Biochemist: How does the starting nanobody sit on its target, a DUF86 domain-containing protein from Bradyrhizobium?

Target: MAPSKTPAIRLLHIIGEAEAINRALDGVLRMDFEDSWVLQRAVEHGLLIISEAAKSLPSDLKDNAPNVAWRKIETLGNFLRHEYRDVDPELIWSITQDYLPNFLAAVRLLAESLREVESV

Starting nanobody: EVQLVESGGGVVQPGGSLRLSCAASGFTFSESPMSWVRQAPGKGPEWVSSIVSTGRLLLYADSVKGRFTISRDNSKNTLYLQMNSLRPEDTALYYCAKDKSLFLHDFEYSSQGTLVTVSS

Computed backbone of the complex, before any changes:
């Protein structure tokens, strides 16, 4: 079992991974992403890391961000691992462009709220 | 504005099947992720399943995976949930919801839902 006082570290891993995806795709066009095996693998792996880290967060921490659909993030990893032949670059691209940014913003707010509580 | 009308609920024996439908209007259905959410008596809402606009990403709660199948027909603006091997714990009021941000709980739903009762 992971130590209970590392939930903030797991949250920072989620944030760091999402930010790494954003940096990797900065200035990248959809067509370029669809032609890049390397970027596709890197982004897919980053999404898997985010999903697994979300799974490991304690439920009381997730209750502090009830607007985040934690179960959906957790099940994304199942889809990527088990349906890999159905995963195409267009789907991965749409996840990073249409859905990841709002998730990242919500997780950042959660991390900020924990820092304020701990500094008391 | 957004109108969602669920149908297909009813009373079934354990092990039975039902197919729920959700007729959508007032928004561009083909561009929106959609979800099924259920609420059992005396409990809070529970996410069941989600489908992206293209139908290529399907997510399921662990409690229903393998028994329920979400689908959509964008030409008919209709969302479906095929429920097989129903159990008493599936008894709930089922709602469909428009999902603006797949990974955040920013649902729009405005209907009474459709009741599914699984009992002998």
């Amino acid at each position: 079992m992971a130590p209970s006082k590392t939930p903030a570290i797991r949250l920072l891993h989620i944030i760091g991974e999402a930010e790494a995806i954003n940096r990797a795709l900065d200035g990248v066009l959809r067509m370029d992403f669809e032609d890049s095996w390397v970027l596709q693998r890197a982004v897919e792996h980053g999404l898997l890391i985010i999903s697994e880290a979300a799974k490991s967060l304690p439920s009381d921490l997730k209750d502090n961000a009830p607007n985040v659909a934690w179960r959906k993030i957790e099940t994304l990893g199942n889809f990527l691992r088990h349906e890999y032949r159905d995963v195409d670059p267009e789907l991965i691209w749409s996840i990073t462009q249409d859905y990841l940014p709002n998730f990242l913003a919500a997780v950042r707010l959660l991390a900020e709220s924990l820092r304020e509580v701990e500094s008391v | 504005e957004v109108q969602l009308v669920e149908s297909g609920g009813g009373v079934v024996q354990p092990g039975g099947s039902l197919r729920l439908s959700c007729a959508a209007s007032g928004f561009t259905f083909s561009e929106s992720p959609m979800s099924w959410v259920r609420q059992a008596p005396g409990k809070g809402p529970e996410w069941v399943s989600s489908i992206v606009s293209t139908g290529r990403l399907l997510l399921y709660a662990d409690s229903v995976k393998g028994r329920f199948t979400i689908s959509r027909d964008n030409s008919k603006n209709t969302l479906y949930l095929q429920m097989n091997s129903l159990r008493p714990e599936d008894t709930a009021l089922y709602y469909c919801a428009k999902d603006k941000s797949l990974f955040l709980h920013d649902f729009e739903y405005s209907s009474q839902g459709t009741l599914v009762t699984v009992s002998s």

Structural biologist: Every structure and outcome here is computed, not measured. Numbering runs sequentially along each chain, with no antibody scheme. The nanobody's CDR3 loop lies against a target loop, with binder Phe103 and His105 making backbone hydrogen bonds to target Ala69 and Asn67. Between them, binder Leu104 rests on target Val68 and Asn102. Binder Asp99 forms a salt bridge with target Lys72, while binder Trp47, Leu57 and Leu59 cover the helix carrying that lysine.

Biochemist: Is the L104T variant a predicted upgrade or downgrade for binding?

Structural biologist: A downgrade. Leucine packs against target Val68 and Asn102, whereas threonine only grazes them, probably being too short and polar for this patch.

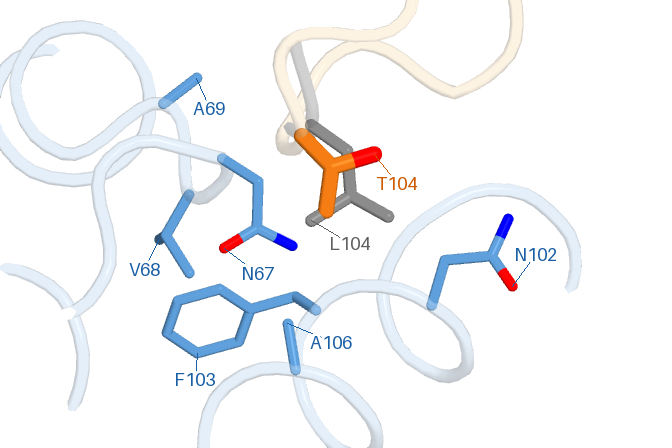
L104T near target Val68 and Asn102, with the old side chain gray, the new one orange and target residues blue. These views use one predicted model apiece and draw its polar contacts as dashes; some don't hold up in repeat predictions, and the text doesn't count them.

Biochemist: Is predicted binding preserved with P33D?

Structural biologist: Preserved and improved, so the mutation stays. Proline in CDR1 leans on target Tyr99. Aspartate keeps that contact and adds a hydrogen bond to the tyrosine, which may outweigh contacts lost elsewhere.

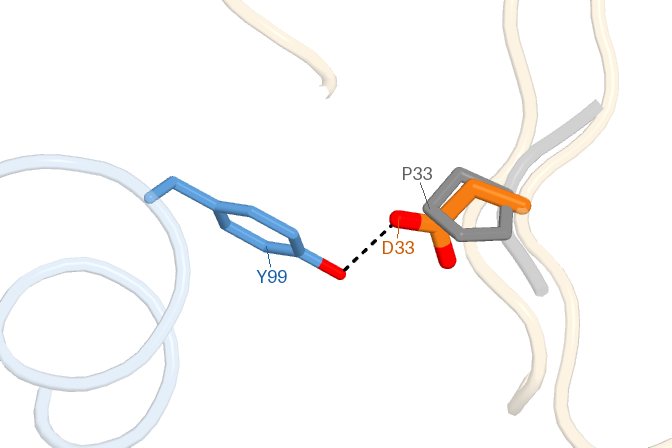
P33D beside target Tyr99.

Biochemist: Would S35A+L104N be a step backward?

Structural biologist: Yes, predicted binding worsens sharply. Binder Ser35 only brushes target Lys72 beforehand, while Leu104 packs against target Val68. The variant has no reliable pose, so contacts cannot apportion the blame.

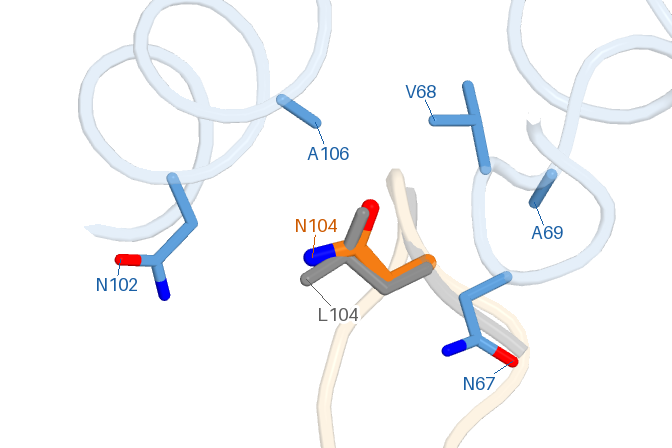
L104N near target Val68 and Asn102.

Biochemist: Is L104P an upgrade or a downgrade?

Structural biologist: A large predicted downgrade, with no dependable placement on the target. Proline removes the side chain that covers target Val68 and restricts the backbone, which could distort CDR3.

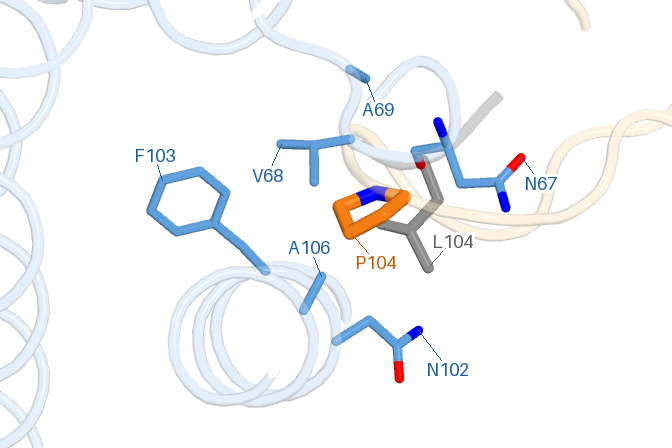
L104P near target Asn67, Val68 and Ala69.

Biochemist: Does the L58I variant preserve modelled binding?

Structural biologist: Yes, essentially. Either side chain hardly reaches target Phe79, so the branching seems to matter little. The best design so far keeps leucine.

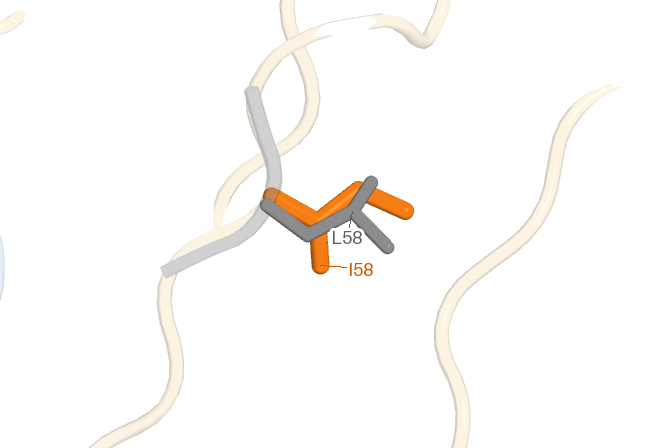
L58I, with no target residue close enough to draw.

Biochemist: Would F103L set this binder back?

Structural biologist: Yes, predicted binding worsens. The binder's phenylalanine nestles among target Lys72, Ile73, Tyr99 and the target's own Phe103. Leucine keeps the backbone bond to target Ala69 but loses the lysine contact, suggesting that it fills this pocket less well.

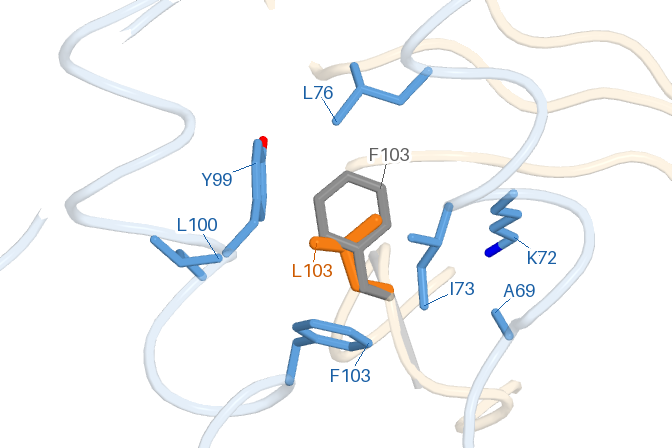
F103L among target Lys72, Ile73, Tyr99 and Phe103.

Biochemist: Upgrade or downgrade for D33G+F103L?

Structural biologist: A large predicted downgrade, without a trustworthy pose. Glycine removes the side chain that hydrogen-bonds to target Tyr99, and leucine replaces the ring in the pocket. Since F103L alone costs less, losing binder Asp33 probably adds to the damage.

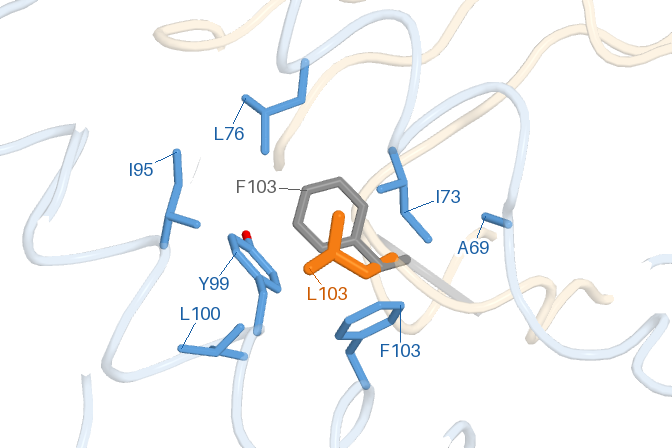
F103L, from the paired variant, near target Ile73, Tyr99 and Phe103.

Biochemist: Is binding expected to survive F107Y?

Structural biologist: To survive and improve, so tyrosine is carried forward. Phenylalanine scarcely meets target Lys72, but tyrosine hydrogen-bonds to it, presumably through the added hydroxyl. Elsewhere, binder Asp62 gains a salt bridge with target Arg71, while binder Trp47 loses contact with target Thr75.

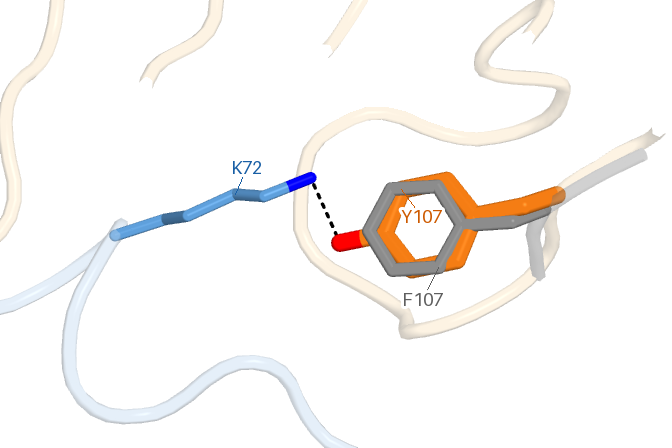
F107Y beside target Lys72.

Biochemist: Would S50D+L104H be a step backward?

Structural biologist: Yes, a long one in the predictions. Binder Asp50 makes a salt bridge with target Lys72, which serine only skims, and His104 touches target Asn67 and Asn102 as well as Val68. However, binder Asp33 and Val52 stop packing against target Tyr99, and binder Ser101 loses its hydrogen bond to target Asn102. The new contacts may come at the expense of the overall fit, though neither mutation is isolated.

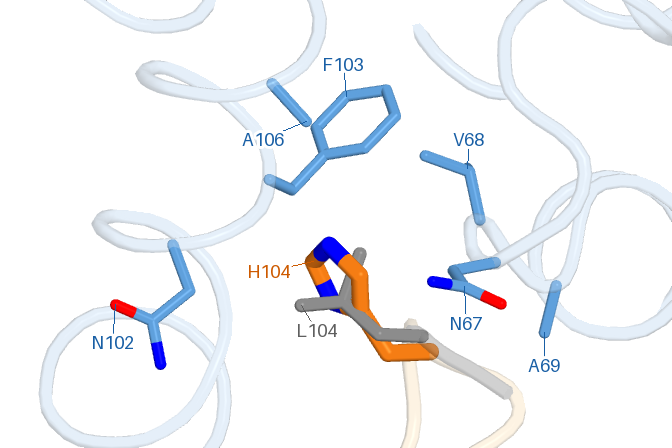
L104H near target Asn67, Val68 and Asn102.

Biochemist: Does F103Y come out as an upgrade or a downgrade?

Structural biologist: A large predicted downgrade. Tyrosine retains the backbone bond and most of the packing, losing only target Lys72. That hardly explains the size of the drop, but its hydroxyl may be poorly accommodated in a mostly hydrophobic pocket.

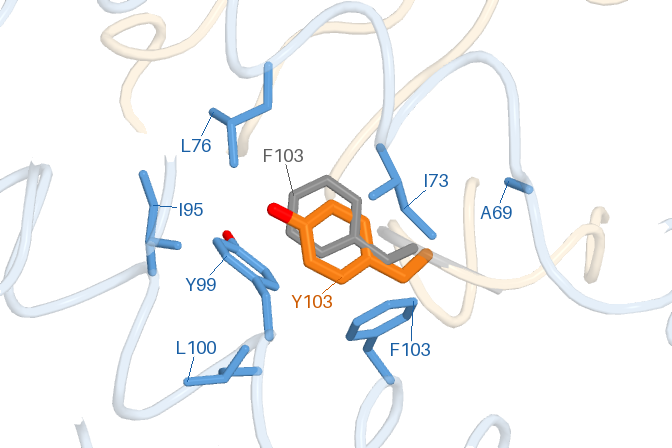
F103Y among target Ile73, Tyr99 and Phe103.

Biochemist: Is predicted binding preserved with R56S+H105V?

Structural biologist: Preserved and improved, and both mutations are kept. In CDR2, serine trades arginine's salt bridge with target Asp88 for packing against target Leu91. Valine, like histidine, bonds to the backbone of target Asn67 and rests on that residue and Ala69. Binder Trp47 regains target Thr75, and binder Tyr107 now packs against target Lys72. Neither mutation can take the credit alone.

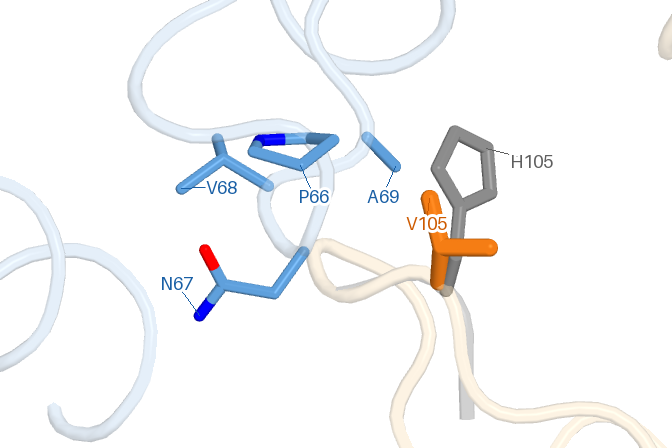
H105V beside target Asn67 and Ala69.

Biochemist: Would F103Y be a step backward on this new background?

Structural biologist: Yes, predicted binding again falls steeply. Phenylalanine sits against target Lys72, Ile73 and Tyr99, whereas the tyrosine variant cannot be placed with confidence. That fits the idea of an unwelcome hydroxyl.

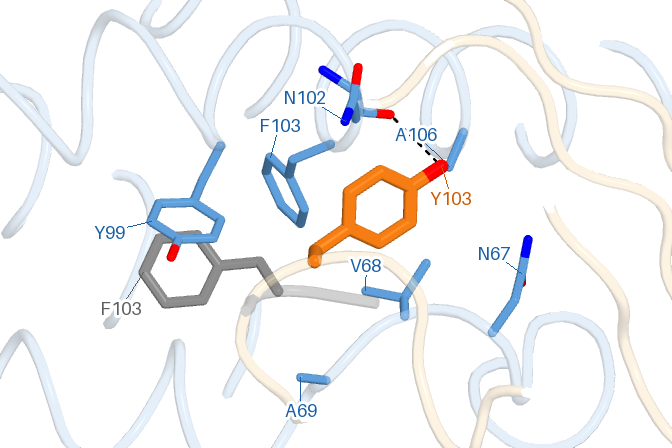
F103Y with target Ala69, Tyr99 and Phe103.

Biochemist: Is L104Q an upgrade or a downgrade?

Structural biologist: A predicted downgrade. Glutamine gives up leucine's packing against target Val68 and Asn102, and binder Asp33 and Val52 lose theirs against target Tyr99. A polar amide seems a poor substitute even when the side chain is long enough.

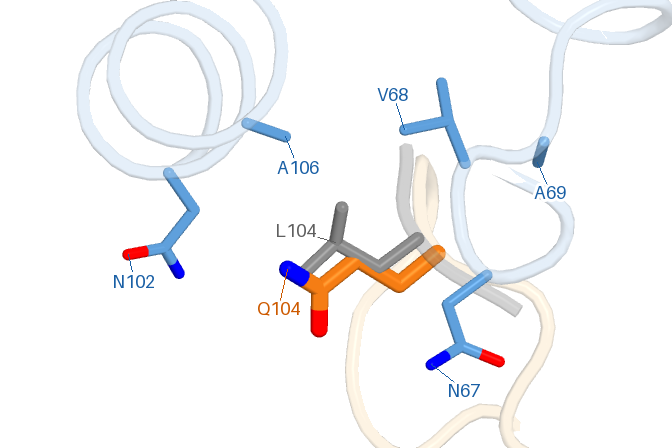
L104Q near target Val68 and Asn102.

Biochemist: Does F103W preserve computed binding?

Structural biologist: No, it's reduced. Tryptophan keeps the backbone bond and adds contacts with target Leu76, Ile95 and Phe103, but loses target Lys72. The larger ring touches more of the pocket yet apparently fits it less well.

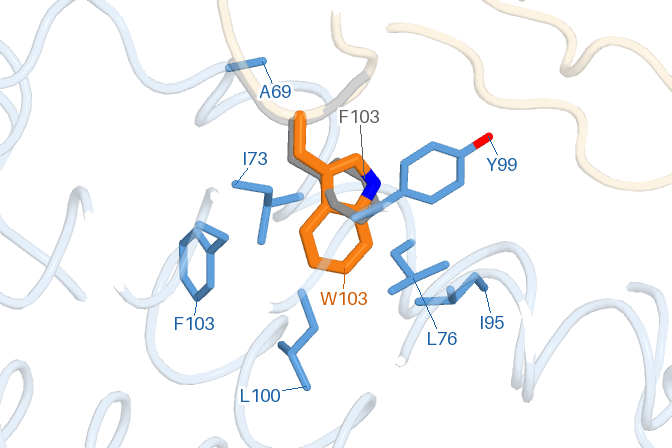
F103W among target Ile73, Leu76, Ile95 and Tyr99.

Biochemist: Would L104D move the binder backward?

Structural biologist: Yes, modelled binding is far worse. Aspartate loses the packing against target Val68 and Asn102, plausibly because a charge is costly beside a nonpolar surface. Binder Tyr107 also loses its hydrogen bond to target Lys72, and binder Asp33 and Val52 no longer pack against target Tyr99.

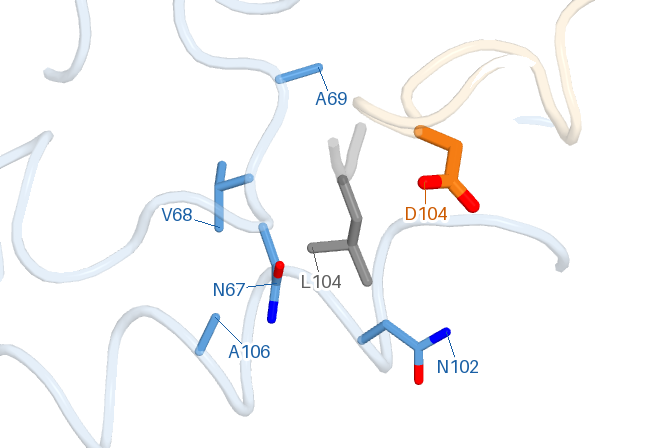
L104D near target Val68, Ala69 and Asn102.

Biochemist: Is L102M a predicted upgrade or downgrade?

Structural biologist: Neither; a sideways move, so leucine stays. Both residues hydrogen-bond to target Lys72 through their backbone and lie against target Tyr99. Methionine gains packing against the lysine as binder Phe103 loses it, so the changes may cancel.

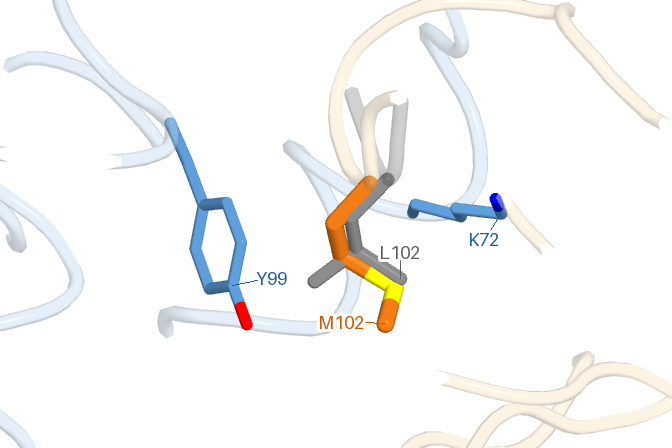
L102M beside target Lys72 and Tyr99.

Biochemist: Which design is best overall?

Structural biologist: The one carrying P33D+R56S+H105V+F107Y. It is predicted to bind far better than the start, with a confidently modelled interface.

Final nanobody: EVQLVESGGGVVQPGGSLRLSCAASGFTFSESDMSWVRQAPGKGPEWVSSIVSTGSLLLYADSVKGRFTISRDNSKNTLYLQMNSLRPEDTALYYCAKDKSLFLVDYEYSSQGTLVTVSS

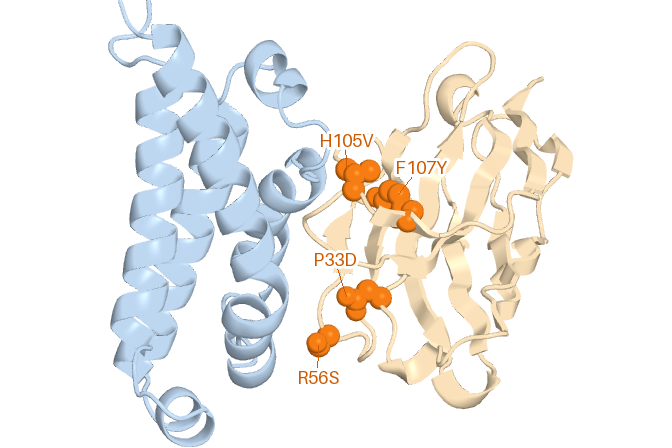
The final complex, with the target pale blue, the binder pale orange and side chains that differ from the start as orange spheres.

Biochemist: So what does this target want from a binder?

Structural biologist: The predictions favor a closely fitting hydrophobic pair in CDR3: Phe103 in the pocket by target Ile73 and Tyr99, and Leu104 over target Val68. They also favor polar partners for two target side chains, with binder Asp33 bonding to Tyr99 and binder Asp99 and Tyr107 engaging Lys72. Backbone hydrogen bonds from binder positions 102, 103 and 105 hold the loop against the target, while binder Trp47 and Leu57 cover the neighbouring helical surface. Binder position 102 accepts leucine or methionine, and Ser56 and Val105 are favored as a pair.

The changes to avoid are a smaller, larger or hydroxyl-bearing side chain at binder position 103, and a polar residue, a charge or proline at 104. Added contacts, even a salt bridge, are no assurance of better predicted binding when existing ones are lost.